Engineer: What surface does this nanobody cover on its target, glucosidase 2 subunit beta from Passeriformes?

The target sequence is: MDFGPEGEFSYLYNQCWELGTSEYLYRLCPFQRVTQRPKNGGAETNLGLWGSWAGPEGDKFGAQKYEGGTGCWQGPNRATTVRLRCGRDTAVTAASEPSRCEYLLELETPAACREPDTPGHEEHDEL

The starting binder is: EVQLVESGGGVVQPGGSLRLSCVASRIISDSNIMAWYRQTPGNQRDWLATIFPGGPTSYADSVKGRFTVSRDNAKNTVYLQMNSLRPEDTALYYCRDRLYGYWGQGTLVTVSS

This is the structural model for those sequences.
């Protein structure tokens, strides 16, 4: 399992973080799975099992992909992308379902912070 | 802004030991990830060790079993205990606060007879 070139993401292993929205409690257990549970009662649903790092080119560790979740009527099997951002504390800060059974979570963590005097490669918008 | 000051470097014989210190100018939260690096002339900085909130640690293979990172949050200090030193450990040693990304000025370790 790739925990980063400095092992920085090993801190996240075997821990879970939750975010409540109006209808659901989302639970991210990094390198394991993503789940949701209705706040009004009901069964937990698997939104994906650990797949791979899925960050864009030049930023491999910018996102994680979780796949092979519970089957979805009229949609793909549930899958989740987790975007990682630099933050002071580790927390899930956003959760959404932009397409049917395709989920997007945001995780803030100091493990995702980059060296400030080596700016990341930023693509300029040249329209 | 956090300023980091490394100290404890010096000249030591092969097989010897040194303890490096990294003192922060402001309170470092125990939620900060701190790491040690070293650099030889003309090369990139090499990662050596990381200490996480709550005390877990991770090490590069080249130093695992010889180097130990620890922290004393009351003193805003991170330590690198270096044992069984070899000539190839000769380098400028840096600490870094991963959240804010600051580097110290470094402390020189020379391992020679």
């Amino acid at each position: 399992m790739d925990f980063g070139p400095e092992g920085e993401f090993s801190y996240l292993y075997n821990q879970c973080w939750e975010l409540g929205t109006s209808e659901y409690l989302y639970r991210l257990c990094p390198f394991q799975r993503v789940t949701q549970r209705p706040k009004n009662g009901g069964a937990e649903t698997n939104l994906g099992l650990w797949g791979s790092w899925a960050g864009p080119e030049g930023d491999k560790f910018g996102a994680q992909k979780y796949e092979g979740g519970t089957g979805c009527w009229q949609g793909p099997n549930r899958a989740t992308t987790v975007r990682l951002r630099c933050g002071r504390d580790t927390a899930v800060t956003a959760a959404s379902e932009p397409s049917r059974c395709e989920y997007l979570l945001e995780l803030e963590t100091p493990a995702a912070c980059r060296e400030p005097d080596t700016p990341g490669h930023e693509e300029h918008d040249e329209l | 802004e956090v300023q980091l000051v490394e100290s404890g470097g010096g000249v030591v014989q092969p097989g010897g030991s040194l303890r490096l210190s990294c003192v922060a100018s402001r309170i470092i939260s125990d939620s900060n990830i701190m790491a040690w690096y070293r650099q030889t002339p003309g090369n990139q900085r090499d990662w050596l060790a990381t200490i996480f909130p709550g005390g877990p640690t991770s090490y590069a293979d080249s130093v695992k079993g010889r180097f130990t990172v620890s922290r004393d949050n009351a003193k805003n200090t991170v330590y690198l205990q270096m044992n069984s030193l070899r000539p190839e450990d000769t380098a400028l040693y840096y600490c870094r606060d991963r959240l804010y990304g600051y580097w110290g000025q470094g402390t020189l370790v020379t391992v020679s007879s």

Analyst: A largely acidic patch of loops and short helices. All structures and outcomes here are model predictions, not experimental results. Numbering is sequential along each chain, not an antibody scheme.

The binder's Arg98, in CDR3, forms salt bridges with target Glu6 and Glu8 and a hydrogen bond to the target's Cys113 backbone. Framework Tyr37 and Trp47 also meet Glu6, while CDR2 covers target Tyr11. Each mutant is compared with the parent sequence, the best design so far.

Engineer: Is this binder improved by F52L/P56I/R98N/L99Y?

Analyst: It appears not; predicted binding worsens, and the mutant has no reliable placement. Changing CDR2 and CDR3 together obscures the cause, though neutral Asn98 cannot keep the salt bridges to the target's glutamates.

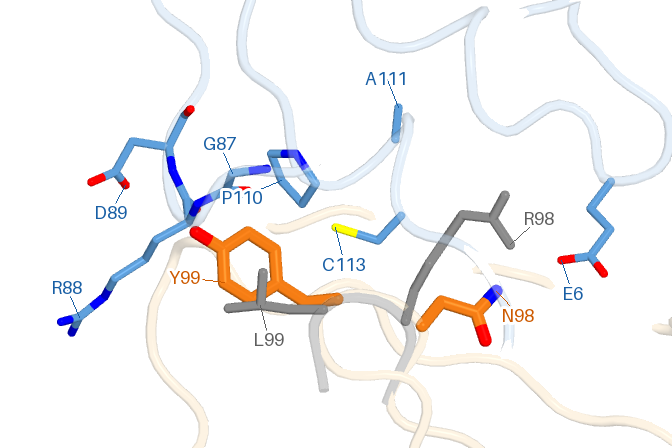
R98N and L99Y laid onto the parent's pose, with old side chains gray, new ones orange and target residues, including Glu6 and Arg88, blue. These views use one predicted model apiece and draw its polar contacts as dashes; the description keeps to bonds found in a majority of the models.

Engineer: Assuming the L99T mutant were built, would it beat the parent sequence?

Analyst: Probably not; it is predicted to fall short. Leu99 in CDR3 rests against target Arg88, and with threonine no dependable pose emerges. A shorter, more polar side chain may offer too little packing surface.

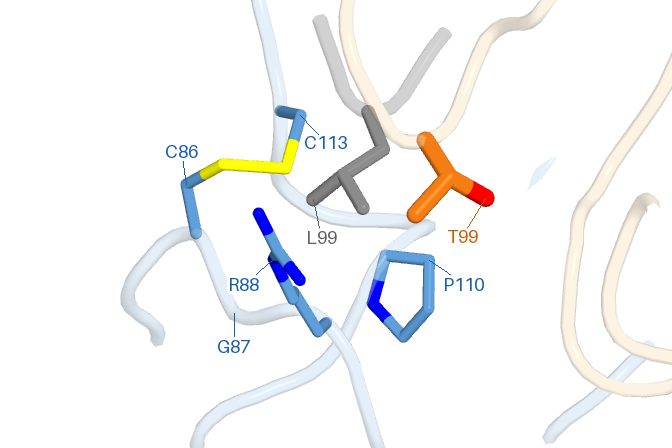
L99T beside target Cys86, Arg88 and Cys113.

Engineer: With I33M/F52E/R98L/L99Q, does the binder become less sticky toward the target?

Analyst: Yes, less sticky in the prediction, with its position unresolved. All three CDRs change. Losing Arg98 and putting glutamate where binder Phe52 meets target Glu8 plausibly suits this acidic surface poorly, but neither edit is isolated.

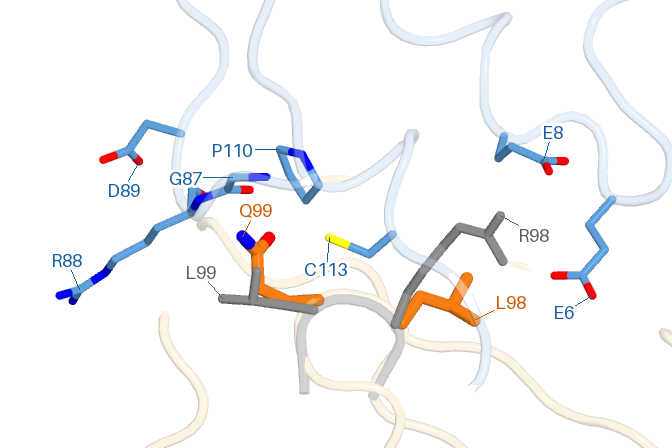
R98L and L99Q laid onto the parent's pose, near target Glu6, Glu8 and Arg88.

Engineer: Following R98S alone, how does the binder compare with the parent sequence?

Analyst: It is predicted to bind worse, with no settled pose. Serine has neither arginine's charge nor its reach, which suggests that the links to target Glu6, Glu8 and Cys113 anchor CDR3.

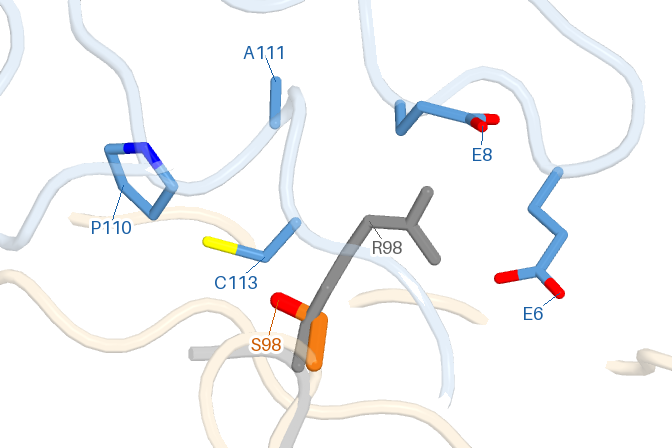
R98S laid onto the parent's pose, near target Glu6, Glu8 and Cys113.

Engineer: Say we engineer in S29I/L99Q. Gain, loss, or no real change?

Analyst: A predicted loss. Ser29 in CDR1 only grazes target Arg88, while binder Leu99 lies against it. The mutant's contacts are uncertain; polar glutamine may replace leucine poorly, though Ile29 could contribute.

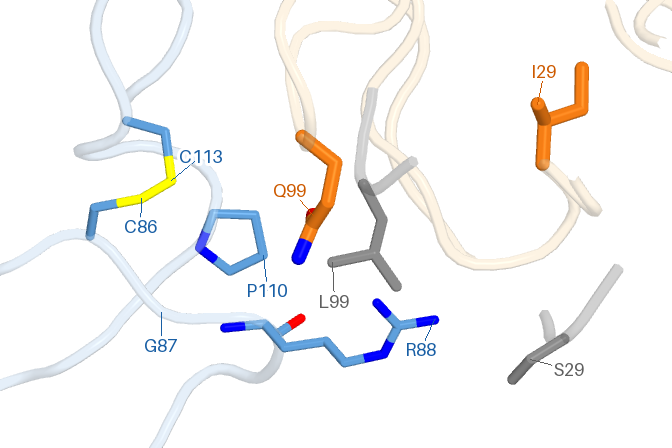
L99Q and S29I with target Gly87, Arg88 and Pro110.

Engineer: Is the binder improved by I33N/R96N/Y100F/Y102W?

Analyst: It appears not; computed binding worsens and the pose becomes unreliable. In the parent sequence, CDR1's Ile33 covers target Pro110 and Ala111, and CDR3's Arg96 leans on target Glu115. Binder Tyr100 and Tyr102 make little or no contact, so the asparagines are the likelier culprits.

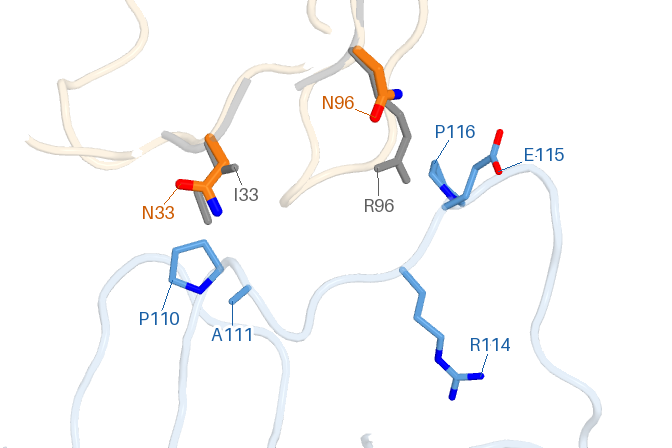
I33N and R96N laid onto the parent's pose, near target Pro110, Ala111 and Glu115.

Engineer: Would I33N by itself beat the parent sequence?

Analyst: Probably not; it is expected to fall short, again without a clear placement. Target Pro110 and Ala111 are nonpolar, so they likely suit isoleucine better than an amide that needs hydrogen-bond partners.

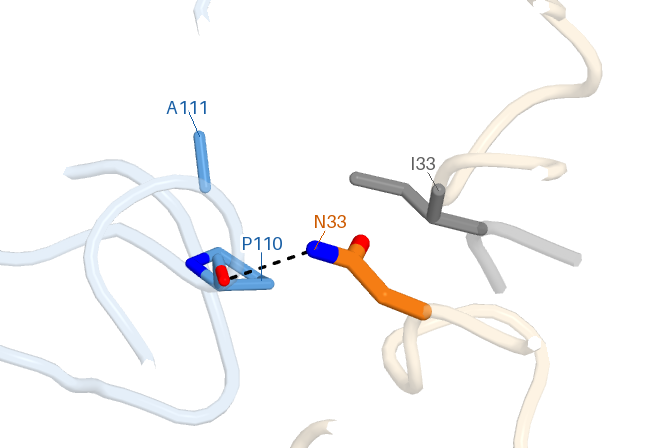
I33N beside target Pro110 and Ala111.

Engineer: With L99Y alone, does the binder become less sticky?

Analyst: No, it is predicted to become far stickier. Where leucine meets only target Arg88, tyrosine spreads across Cys86, Gly87, Arg88 and Cys113. Binder Arg98 also gains a hydrogen bond to the target's Pro110 backbone and contact with Ala111. The broad ring seems to seat CDR3 better, a benefit evidently masked in the first mutant. L99Y joins the parent sequence.

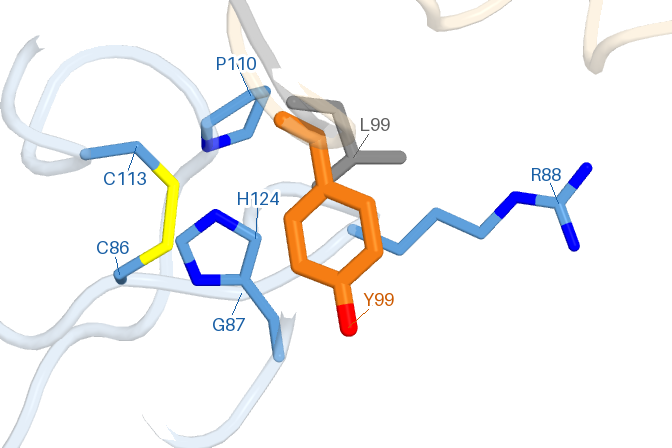
L99Y with target Cys86, Gly87, Arg88 and Cys113.

Engineer: Following R96S/R98K/Y99N/Y100N, how does the binder compare?

Analyst: It binds far worse in the prediction, and cannot be placed with confidence. CDR3 loses the Tyr99 ring, and Lys98 keeps the charge but lacks arginine's branched hydrogen-bonding tip. Either could matter, as could the other two edits.

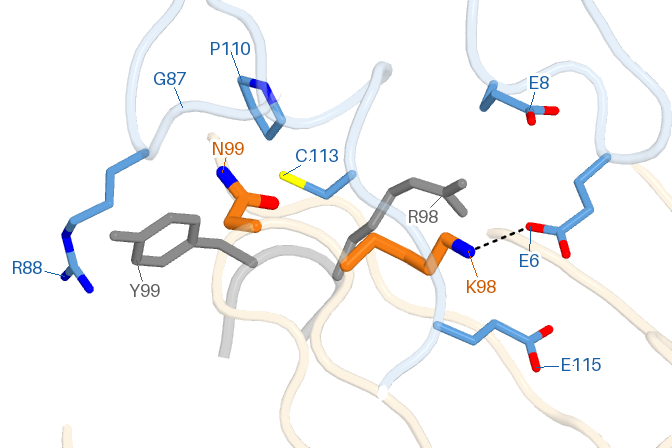
R98K and Y99N with target Glu6, Glu8, Arg88 and Cys113.

Engineer: Say we introduce F52W. Gain, loss, or no real change?

Analyst: A large predicted loss. Phe52 in CDR2 sits against target Glu8 and Tyr11, whereas tryptophan yields no trustworthy pose. Its larger ring system may not fit there.

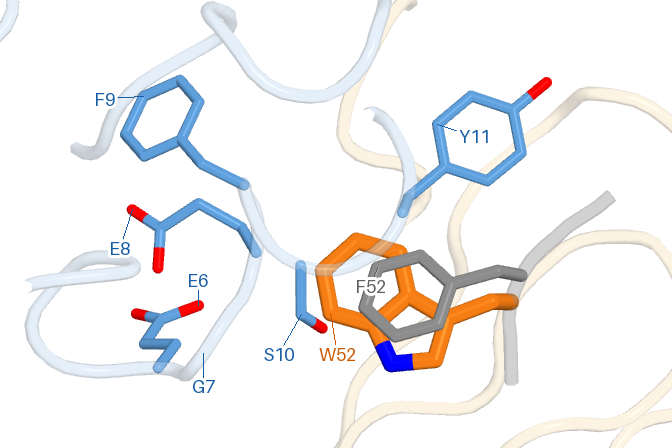
F52W beside target Glu8, Ser10 and Tyr11.

Engineer: Is the binder improved by N32D/F52L?

Analyst: It appears so, by a large predicted margin. Asn32 in CDR1 only brushes target Arg88, but aspartate forms a salt bridge with it. Leu52 keeps phenylalanine's contacts with target Glu8 and Tyr11. New hydrogen bonds join the binder's Ile27 backbone to target Arg88, and binder Thr50 to the target's Glu6 backbone. The salt bridge is an attractive explanation, but neither edit appears alone. Both carry forward.

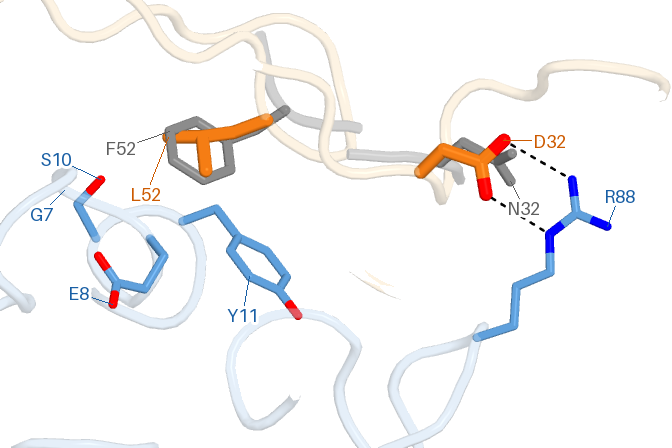
F52L and N32D with target Glu8, Tyr11 and Arg88.

Engineer: Assuming the S31N mutant were built, would it beat the parent sequence?

Analyst: Probably not; they are predicted to be about even. Either side chain at this CDR1 position hydrogen-bonds to target Asp89. Binder Tyr100 gains a hydrogen bond to target Arg88 without evident benefit, and the parent sequence stays.

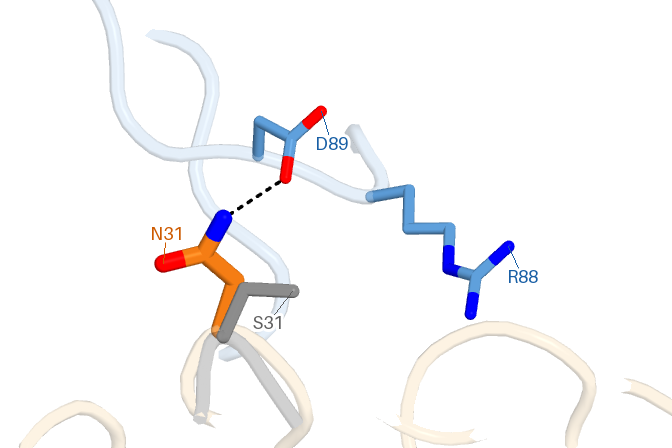
S31N beside target Arg88 and Asp89.

Engineer: With D32E/P53R, does the binder become less sticky?

Analyst: Yes, far less sticky as modelled, and the pose shifts. Glu32 gives up the salt bridge, lying against target Pro110 and near the like-charged Asp89. In CDR2, Arg53 loses proline's contact with target Tyr11 and finds no steady partner.

Binder Asp30 now pairs with target Arg88, and binder Ser58 bonds to the target's Glu6 backbone, but the binder's Ile27, Ser31 and Leu52 all lose contacts. Keeping a charge evidently need not keep its partner, though either edit could drive the shift.

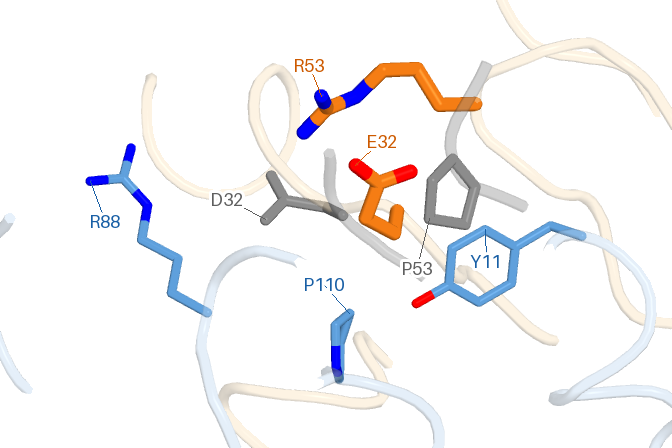
D32E and P53R with target Tyr11, Arg88 and Pro110.

Engineer: Following Y99L, how does the binder compare with the parent sequence?

Analyst: It is predicted to bind worse. Leucine keeps target Arg88 but releases Cys86, Gly87 and Cys113, and binder Arg98 loses its hold on target Pro110. This reversal supports the idea that the ring also positions its neighbor.

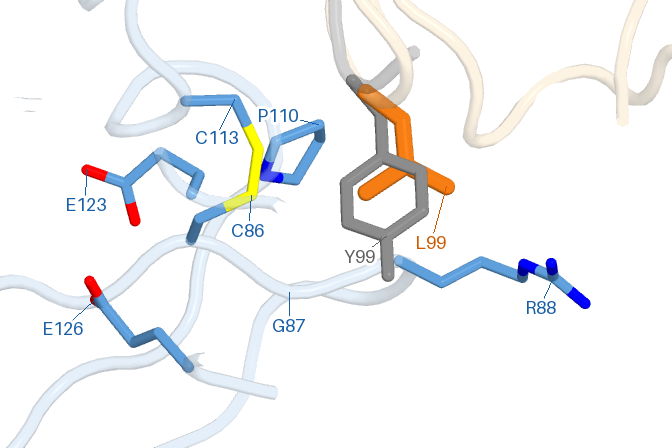
Y99L with target Cys86, Gly87, Arg88 and Cys113.

Engineer: Say we engineer in R26M/Y99R. Gain, loss, or no real change?

Analyst: A large computed loss, with no settled pose. Replacing Arg26 in CDR1 removes a positive charge near target Arg88, but Arg99 could bring another close while sacrificing the ring. That probably outweighs any relief, although methionine's own effect is unknown.

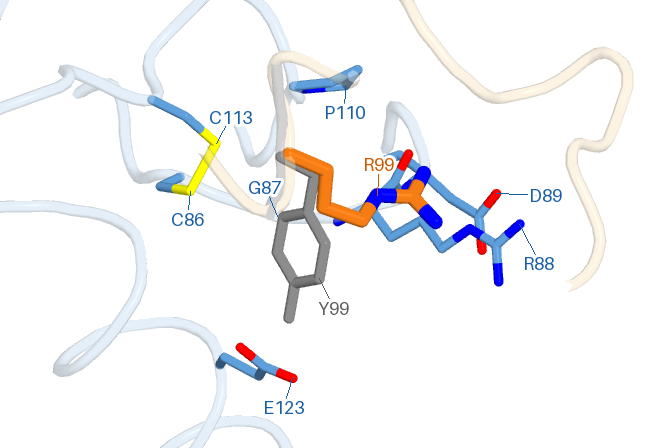
Y99R laid onto the parent's pose, near target Cys86, Arg88 and Cys113.

Engineer: Is the binder improved by S31N/G54R/G55D/P56I?

Analyst: It appears so; predicted binding improves. The three CDR2 positions have no steady target contact in the parent sequence. Now Arg54 hydrogen-bonds to the target's Tyr11 backbone and rests on its Gln15, while binder Ile56 and Ile33 both meet Tyr11. Asp55 finds no lasting partner, and Asn31 makes only glancing contacts in place of serine's hydrogen bond to target Asp89. Wider coverage around Tyr11 plausibly explains the gain, but no edit earns sole credit. All four carry forward.

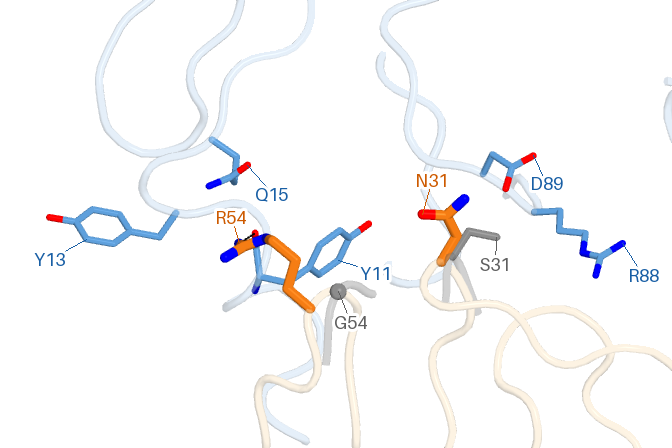
S31N and G54R with target Tyr11, Gln15, Arg88 and Asp89.

Engineer: Which design is best overall?

Analyst: The one carrying S31N/N32D/F52L/G54R/G55D/P56I/L99Y, predicted to bind far better than the start, with a confidently modelled interface.

Its sequence is: EVQLVESGGGVVQPGGSLRLSCVASRIISDNDIMAWYRQTPGNQRDWLATILPRDITSYADSVKGRFTVSRDNAKNTVYLQMNSLRPEDTALYYCRDRYYGYWGQGTLVTVSS

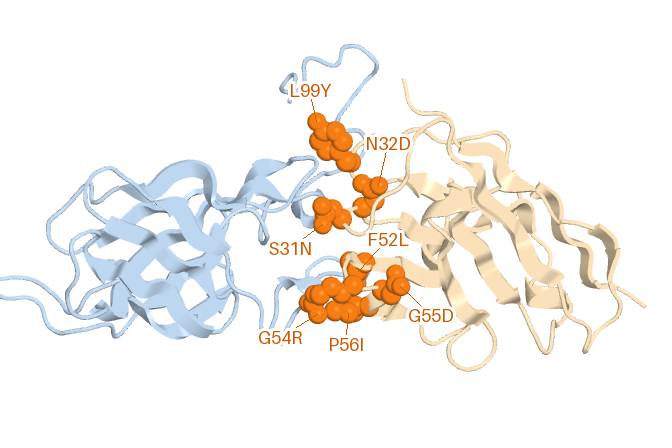
The final complex, with the target pale blue, the binder pale orange and side chains that differ from the start as orange spheres.

Engineer: What does this target want from a binder?

Analyst: The predictions favor arginine at binder position 98 for target Glu6 and Glu8, tyrosine at 99 for the surface around target Cys86, Arg88 and Cys113, and nonpolar isoleucine at 33 over target Pro110 and Ala111. On the evidence of combined edits, they also favor binder Asp32 facing target Arg88, and binder Leu52, Pro53, Arg54 and Ile56 around target Tyr11. The framework contacts with target Glu6 persist but are never varied.

They disfavor stripping the charge from binder position 98, small polar residues at 33 or 99, tryptophan at 52, and Glu32 combined with Arg53.